Designing a minibinder against Streptomyces immunity protein 50

Our target is immunity protein 50 of a polymorphic toxin system from Streptomyces. The site we are looking at is a largely hydrophobic stretch of strands and neighbouring loops, with charged side chains around it.

Here is the target sequence: MSVALVEDISDDTYVLDLLTITLTPALPWLGHQVRCEMDGHLKETVDLTLVTCHVIMKFGPVKMLDRWYRLPDLLARMGASMPRDLNPPAGPWKQAWILQLPEAVPVAEHQIRVRARTGDGKNFFALDIPMNFNRRFHPSRANGGGGSRMFQSPRCRVP

And here is the starting binder, a helical miniprotein of 89 residues: NGNKPSKVGDELERLEEFKKDLKEVIDKANNPDYADKGLFDLSIKVFEKYADDDDVEKLKKQSLEEVVKQIETLYPVVEWLIKEKKKNQ

Modelled complex:
């Protein structure tokens, strides 16, 4: 099953008309960096220092994170920094970040949604990032394909 | 970096309680004398505390195995999040 790691969920009213968003590698490895490249068109000048991002992270049915970050703070948490041009004008806009993934994340389906807004409250961009890390490291998961220990309730438990 | 301190403190406490609730389900899933219906009800009760109503209604339609699997999957995620939050205190 191939993984669609980033989906643009913006609409026509958003300030960034996103043409492409690319992850390199497309299937990121834990503990490694991933390059995220956004290529699009800004409908107006944006002061990036005033951008805020609403980040929602769900694991299955549970919302584990629901927070607003200032863009600089969010980038710093991901091991990245602000672009050199803090006030890109209307027109073509291409931006790349090198994001550091944590060394360990439990095997689970993740749904990450990011909604960015400009300083004056306009919608900037929105992304859905459905991630699944469960196929990268198996030794500590030798209790079988996810949930085998759970299906080994007292009736099925293997010592 | 507005309201970070208040939210971080509340968030950590909530995660610790979630971990405890998940652990109880896992322990009872390993107890041969604990009835399947009781385990299912306990599992749903845990999700009622931490998931949206719409998601809980979807969970109620799943099998015991599917619901408990999600709890076992969430436990290490919650542990990881707690460790990350403590690093940032």

Every structure and every effect on binding that follows is computed, not measured.

At the outset, the binder's fourth helix lays L74, V77, V78, W80 and L81 across a surface formed by target F59, M64, V105 and P106. From the other helices, binder F18, F47 and L59 gather around target P61, V62 and M64, while binder D55 forms a salt bridge with target K58. A script chooses the swaps, which are always in the binder, and we compare each design with the best so far, which we call the parent.

We begin with F47P+L74Y, which is predicted to impair binding. In the parent, binder F47 rests on target P61 and V62, and binder L74 on target F59. The new design cannot be placed reliably on the target, so we have no contacts to compare. Proline may disrupt the second helix, or tyrosine may be too bulky for its place.

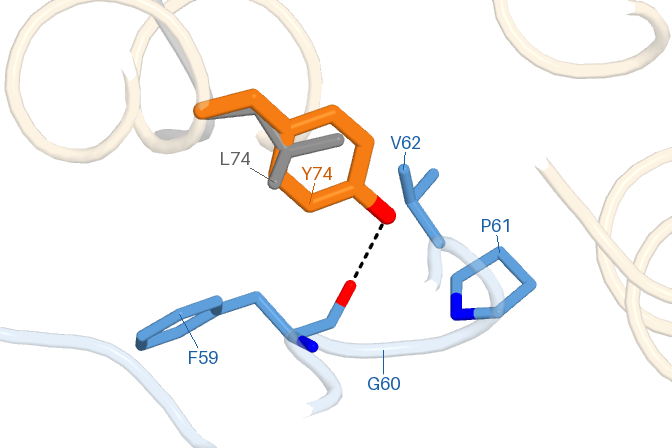
Binder swap L74Y near target F59, P61 and V62, with the old side chain gray, the new one orange and target residues blue. In every panel, a dashed line is a polar contact in that particular model; the text goes by what most predictions agree on, which may be fewer bonds.

Next comes L81F, and predicted affinity rises sharply. The leucine, on the fourth helix, touches only target M64, whereas the phenylalanine reaches target F59 as well. The binder also repositions, so that its D52 pairs with target K63 and its V68 leaves target M150. The likely explanation is that a broad aromatic ring fills this hydrophobic patch more completely than leucine does. This design becomes the parent.

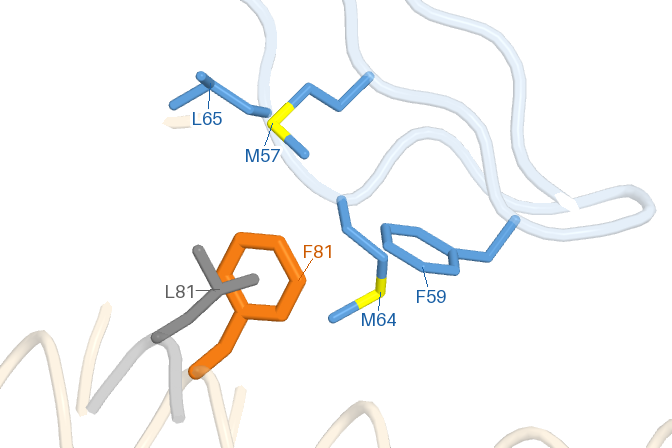
Binder swap L81F beside target M57, F59, M64 and L65.

The combination D33G+T73K+P76E+V77F is predicted to bind much more weakly. On the fourth helix, position 73 moves from target A108 to F59, and position 76 from target F151 to P106, putting charged side chains against hydrophobic ones. Binder F77 keeps valine's partners and adds target M57, M64 and H110, while loop position 33 stays out of contact. Meanwhile binder F81 loses target F59, and the salt bridge from binder D52 breaks. The new ring may be competing with F81, but we cannot assign the loss to one swap. We keep the parent.

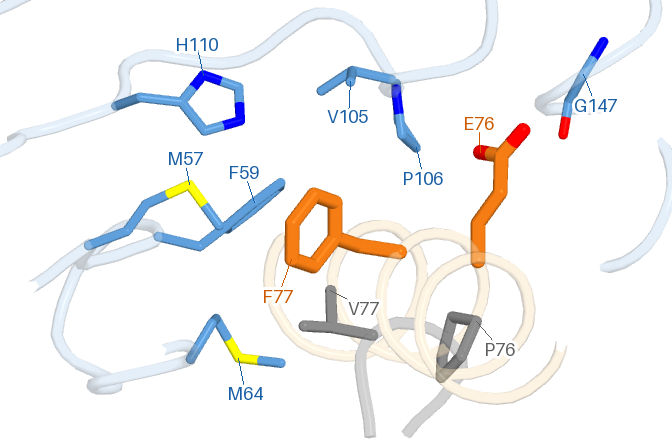
Binder swaps V77F and P76E with target M57, F59, M64, P106 and H110.

With P5L+E13K+D55E+N88E, predicted affinity increases. In the binder's opening loop, L5 gains a contact with target M64, and nearby N3 settles against target D66. Binder E55, on the third helix, preserves the salt bridge to target K58 and now also lies against that side chain. Binder E88 finds a new salt bridge with target R77, while position 13 has no lasting contact before or after. Acidic side chains plausibly suit this basic rim, though no swap is tested alone. All four are carried forward.

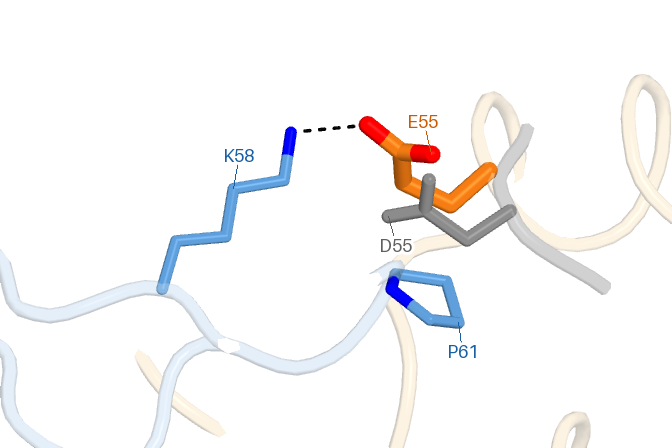
Binder swap D55E next to target K58 and P61.

Now take D36N+L64Y+L74F+E79R, which is predicted to be harmful. Binder positions 36 and 79 remain off the interface, and position 64 loses a marginal touch on target F151. Binder F74 adds target P61 and M64 to leucine's partners, F59 and V62, but the binder moves and its V78 comes off target M64. Perhaps the ring crowds an already occupied space, which would also fit the earlier design with tyrosine here. The parent stays.

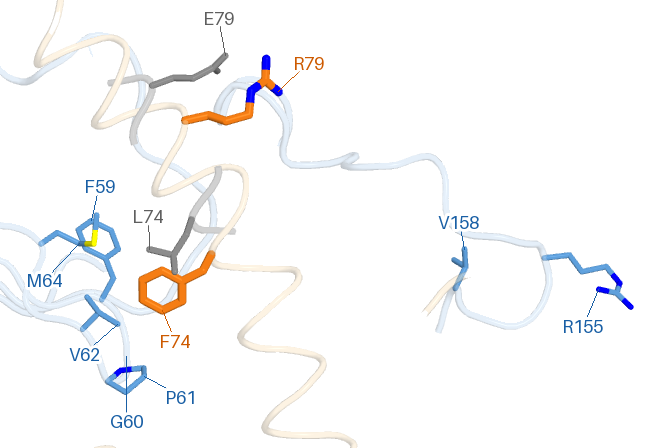
Binder swaps L74F and E79R with target F59, P61, V62, M64, R155 and V158.

The single swap G2I is predicted to be harmless, though no help. The glycine grazes target D66, and the isoleucine finds no lasting partner. As the binder resettles, its N3 loses target K63 and D66, and its L5 loses target M64. Since this comes at no apparent cost, those loop contacts probably contribute little. We do not keep the swap.

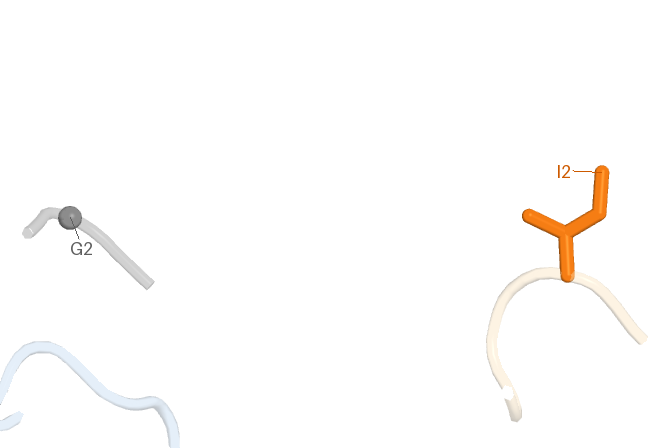
Binder swap G2I, with the old binder laid onto the new pose.

For F81D+E88N, predicted affinity falls steeply. In the parent, binder F81 spans target M57, F59 and M64, and aspartate retains only M64. Binder N88 loses the salt bridge to target R77. Replacing a ring with a charge on a hydrophobic patch is probably costly, although the lost ion pair may matter too. New backbone hydrogen bonds from binder K28, N31 and Y34 to target R155 do not compensate, and the design is dropped.

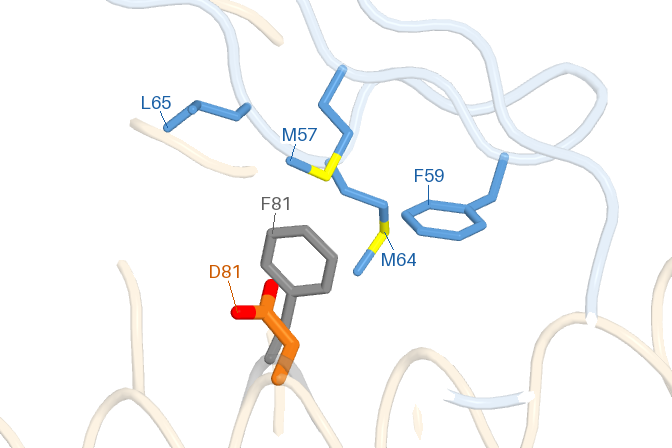
Binder swap F81D among target M57, F59, M64 and L65.

On the second helix, F47W leaves predicted affinity about where it is. Tryptophan sits on target P61 and V62 just as phenylalanine does, and a shift in the binder gives its N31 a backbone hydrogen bond to target R155. The larger ring seems to find nothing more to cover, so F47 stays.

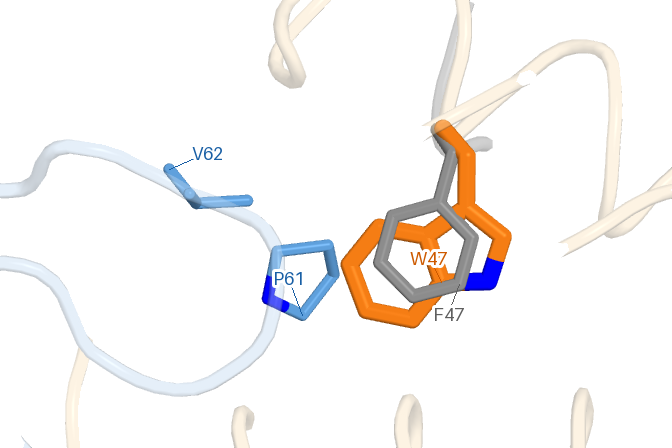
Binder swap F47W beside target P61 and V62.

At the same position, F47L is predicted to be harmless. Leucine gives up steady contact with target P61 and V62, and the binder adjusts its position. So an aromatic ring appears dispensable here, and the earlier trouble with F47P+L74Y more likely reflects proline's effect on the backbone, or the tyrosine. The parent is unchanged.

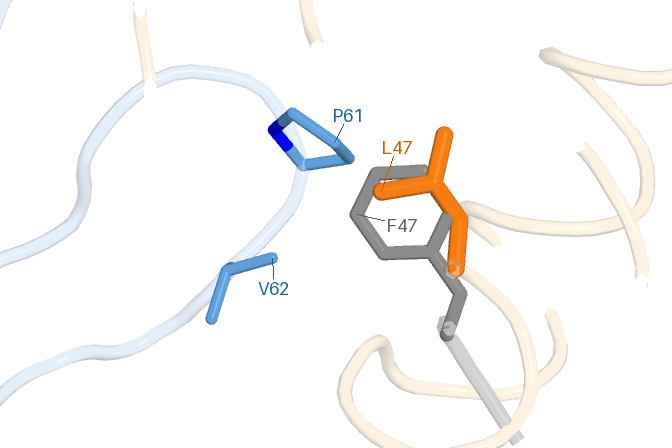
Binder swap F47L beside target P61 and V62.

The pair L59V+E72Y is predicted to bind about as tightly as the parent. On the third helix, valine still reaches target P61. On the fourth, position 72 trades contact with target R155 for a glancing touch on V158. Both positions seem tolerant, and neither swap is adopted.

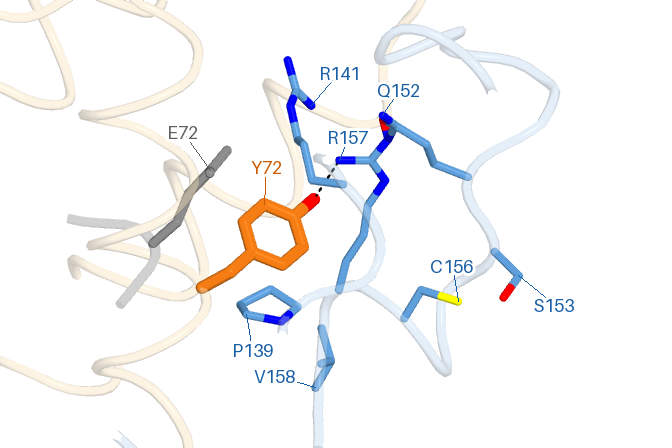
Binder swap E72Y near target R141, Q152, R157 and V158.

Then we have L15Y+D52E, which is predicted to improve binding. On the first helix, binder L15 only brushes target M64, but tyrosine lies against it and hydrogen bonds to its backbone. Loop position 52 gives up its salt bridge with target K63 and just skims P61. In the adjusted pose, binder S6 hydrogen bonds to the backbone of target D66, and binder L74 leaves target V62. Tyrosine, offering both a ring and a hydroxyl, looks well suited to this strand, though we cannot separate the two swaps. Both enter the parent.

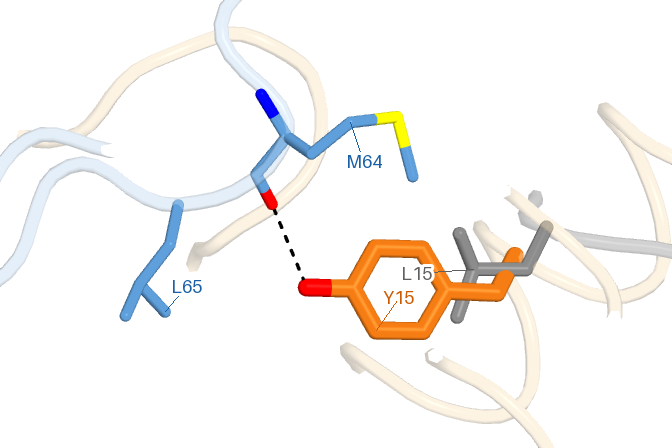
Binder swap L15Y alongside target M64 and L65.

With G38A, predicted affinity holds steady. This position on the second helix has no persistent contact with the target as either residue. Alanine generally suits a helix better than glycine, but no benefit shows here, and we keep G38.

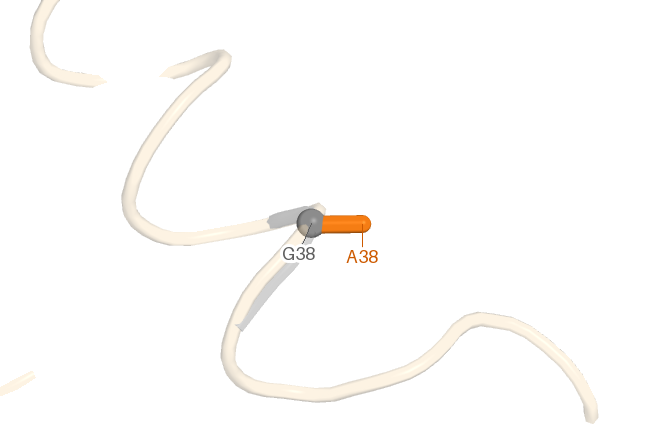
Binder swap G38A, with the old binder superimposed on the new pose.

The design Y15L+P76E+F81A+E88N is predicted to impair binding severely. Binder position 15 loses its hydrogen bond, and both L15 and A81 scarcely reach target M64. Position 81 also lets go of target M57 and F59, and position 88 of target R77, while position 76 still only grazes target P106. Several interactions disappear together, probably leaving the central patch poorly covered. Contacts gained elsewhere, with target R155 and V62, do not make up for them, and the parent stands.

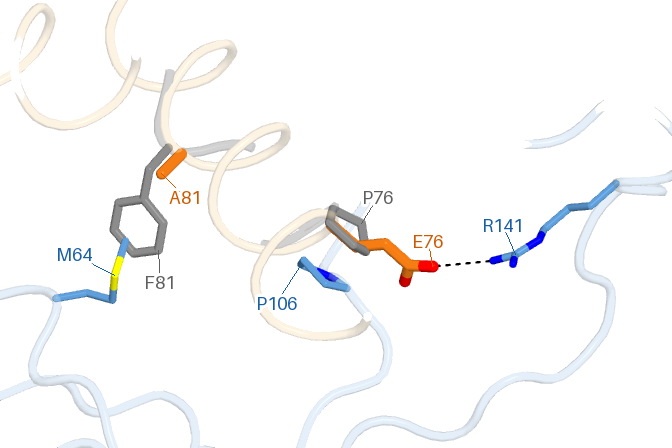
Binder swaps P76E and F81A with target M64, P106 and R141, the old binder laid onto the new pose.

On its own, W80P is predicted to be harmful. The tryptophan lies along the target loop at P102, A104, V105 and P106, and hydrogen bonds to the backbone of A104. Proline keeps none of this, despite new contacts elsewhere with target F151, P154 and R155. It may also distort the fourth helix, so the loss could reflect both the missing ring and a strained backbone. We retain W80.

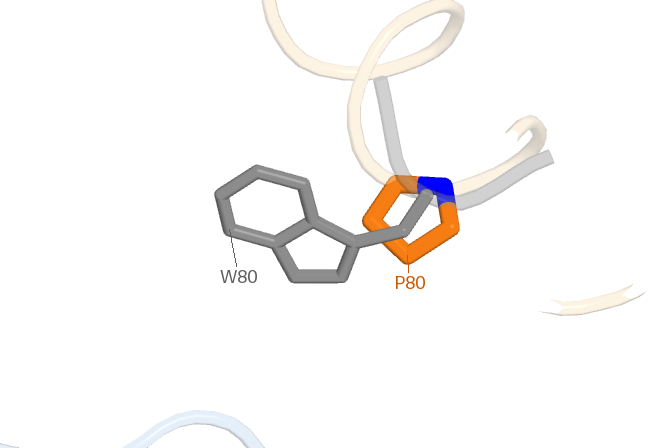
Binder swap W80P, with the old binder overlaid on the new pose.

With E17K+I26V+V78A+F81L, predicted affinity decreases. Binder positions 17 and 26 lie off the interface before and after. Binder A78 no longer reaches target M64, and binder L81 holds target F59 and M64 but loses M57. Elsewhere, binder L5 and S6 lose their contacts, while binder R14 and Y50 gain hydrogen bonds to the backbone of target K63. Thinner hydrophobic coverage is a reasonable explanation, consistent with the earlier comparison of leucine and phenylalanine. These swaps are left behind.

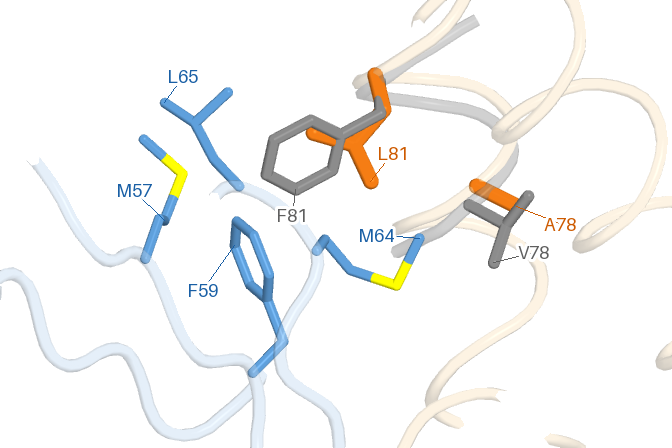
Binder swaps F81L and V78A near target M57, F59, M64 and L65.

The best design overall therefore carries P5L+E13K+L15Y+D52E+D55E+L81F+N88E. It is predicted to bind far more tightly than the starting binder, and its interface is modelled with confidence.

Here is its sequence: NGNKLSKVGDELKRYEEFKKDLKEVIDKANNPDYADKGLFDLSIKVFEKYAEDDEVEKLKKQSLEEVVKQIETLYPVVEWFIKEKKKEQ

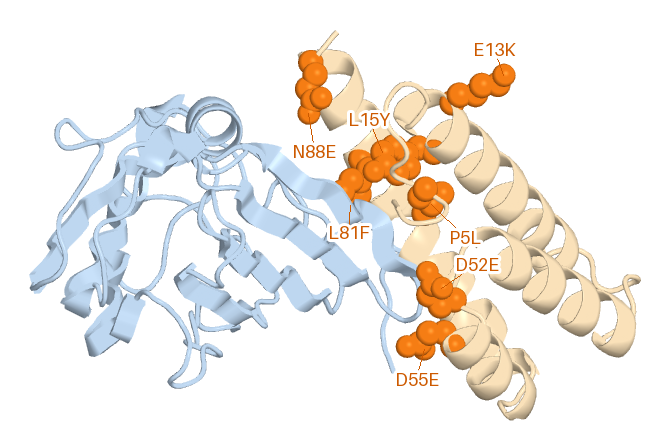
The whole final complex, with the target pale blue, the binder pale orange and side chains that differ from the start as orange spheres.

So what does this target want from a binder? Above all, the predictions favor phenylalanine at binder position 81, covering target M57, F59 and M64, the one gain we can trace to a single swap. They also favor keeping tryptophan at 80, against the target loop from P102 to P106. Around these, they lean toward medium-sized aliphatic side chains, binder L74, V77 and V78, although that evidence comes from combined swaps. With the same caution, they favor tyrosine at binder position 15, bonded to the backbone of target M64, and acidic residues at binder positions 55 and 88, facing target K58 and R77.

Binder positions 2, 38, 47, 59 and 72 show some room for variation. What the predictions argue against is proline within the interface helices, a small or charged residue at 81, extra bulk at 74 or 77, and charges pressed onto the hydrophobic surface. They favor a well-fitted central patch over simply touching more of the target.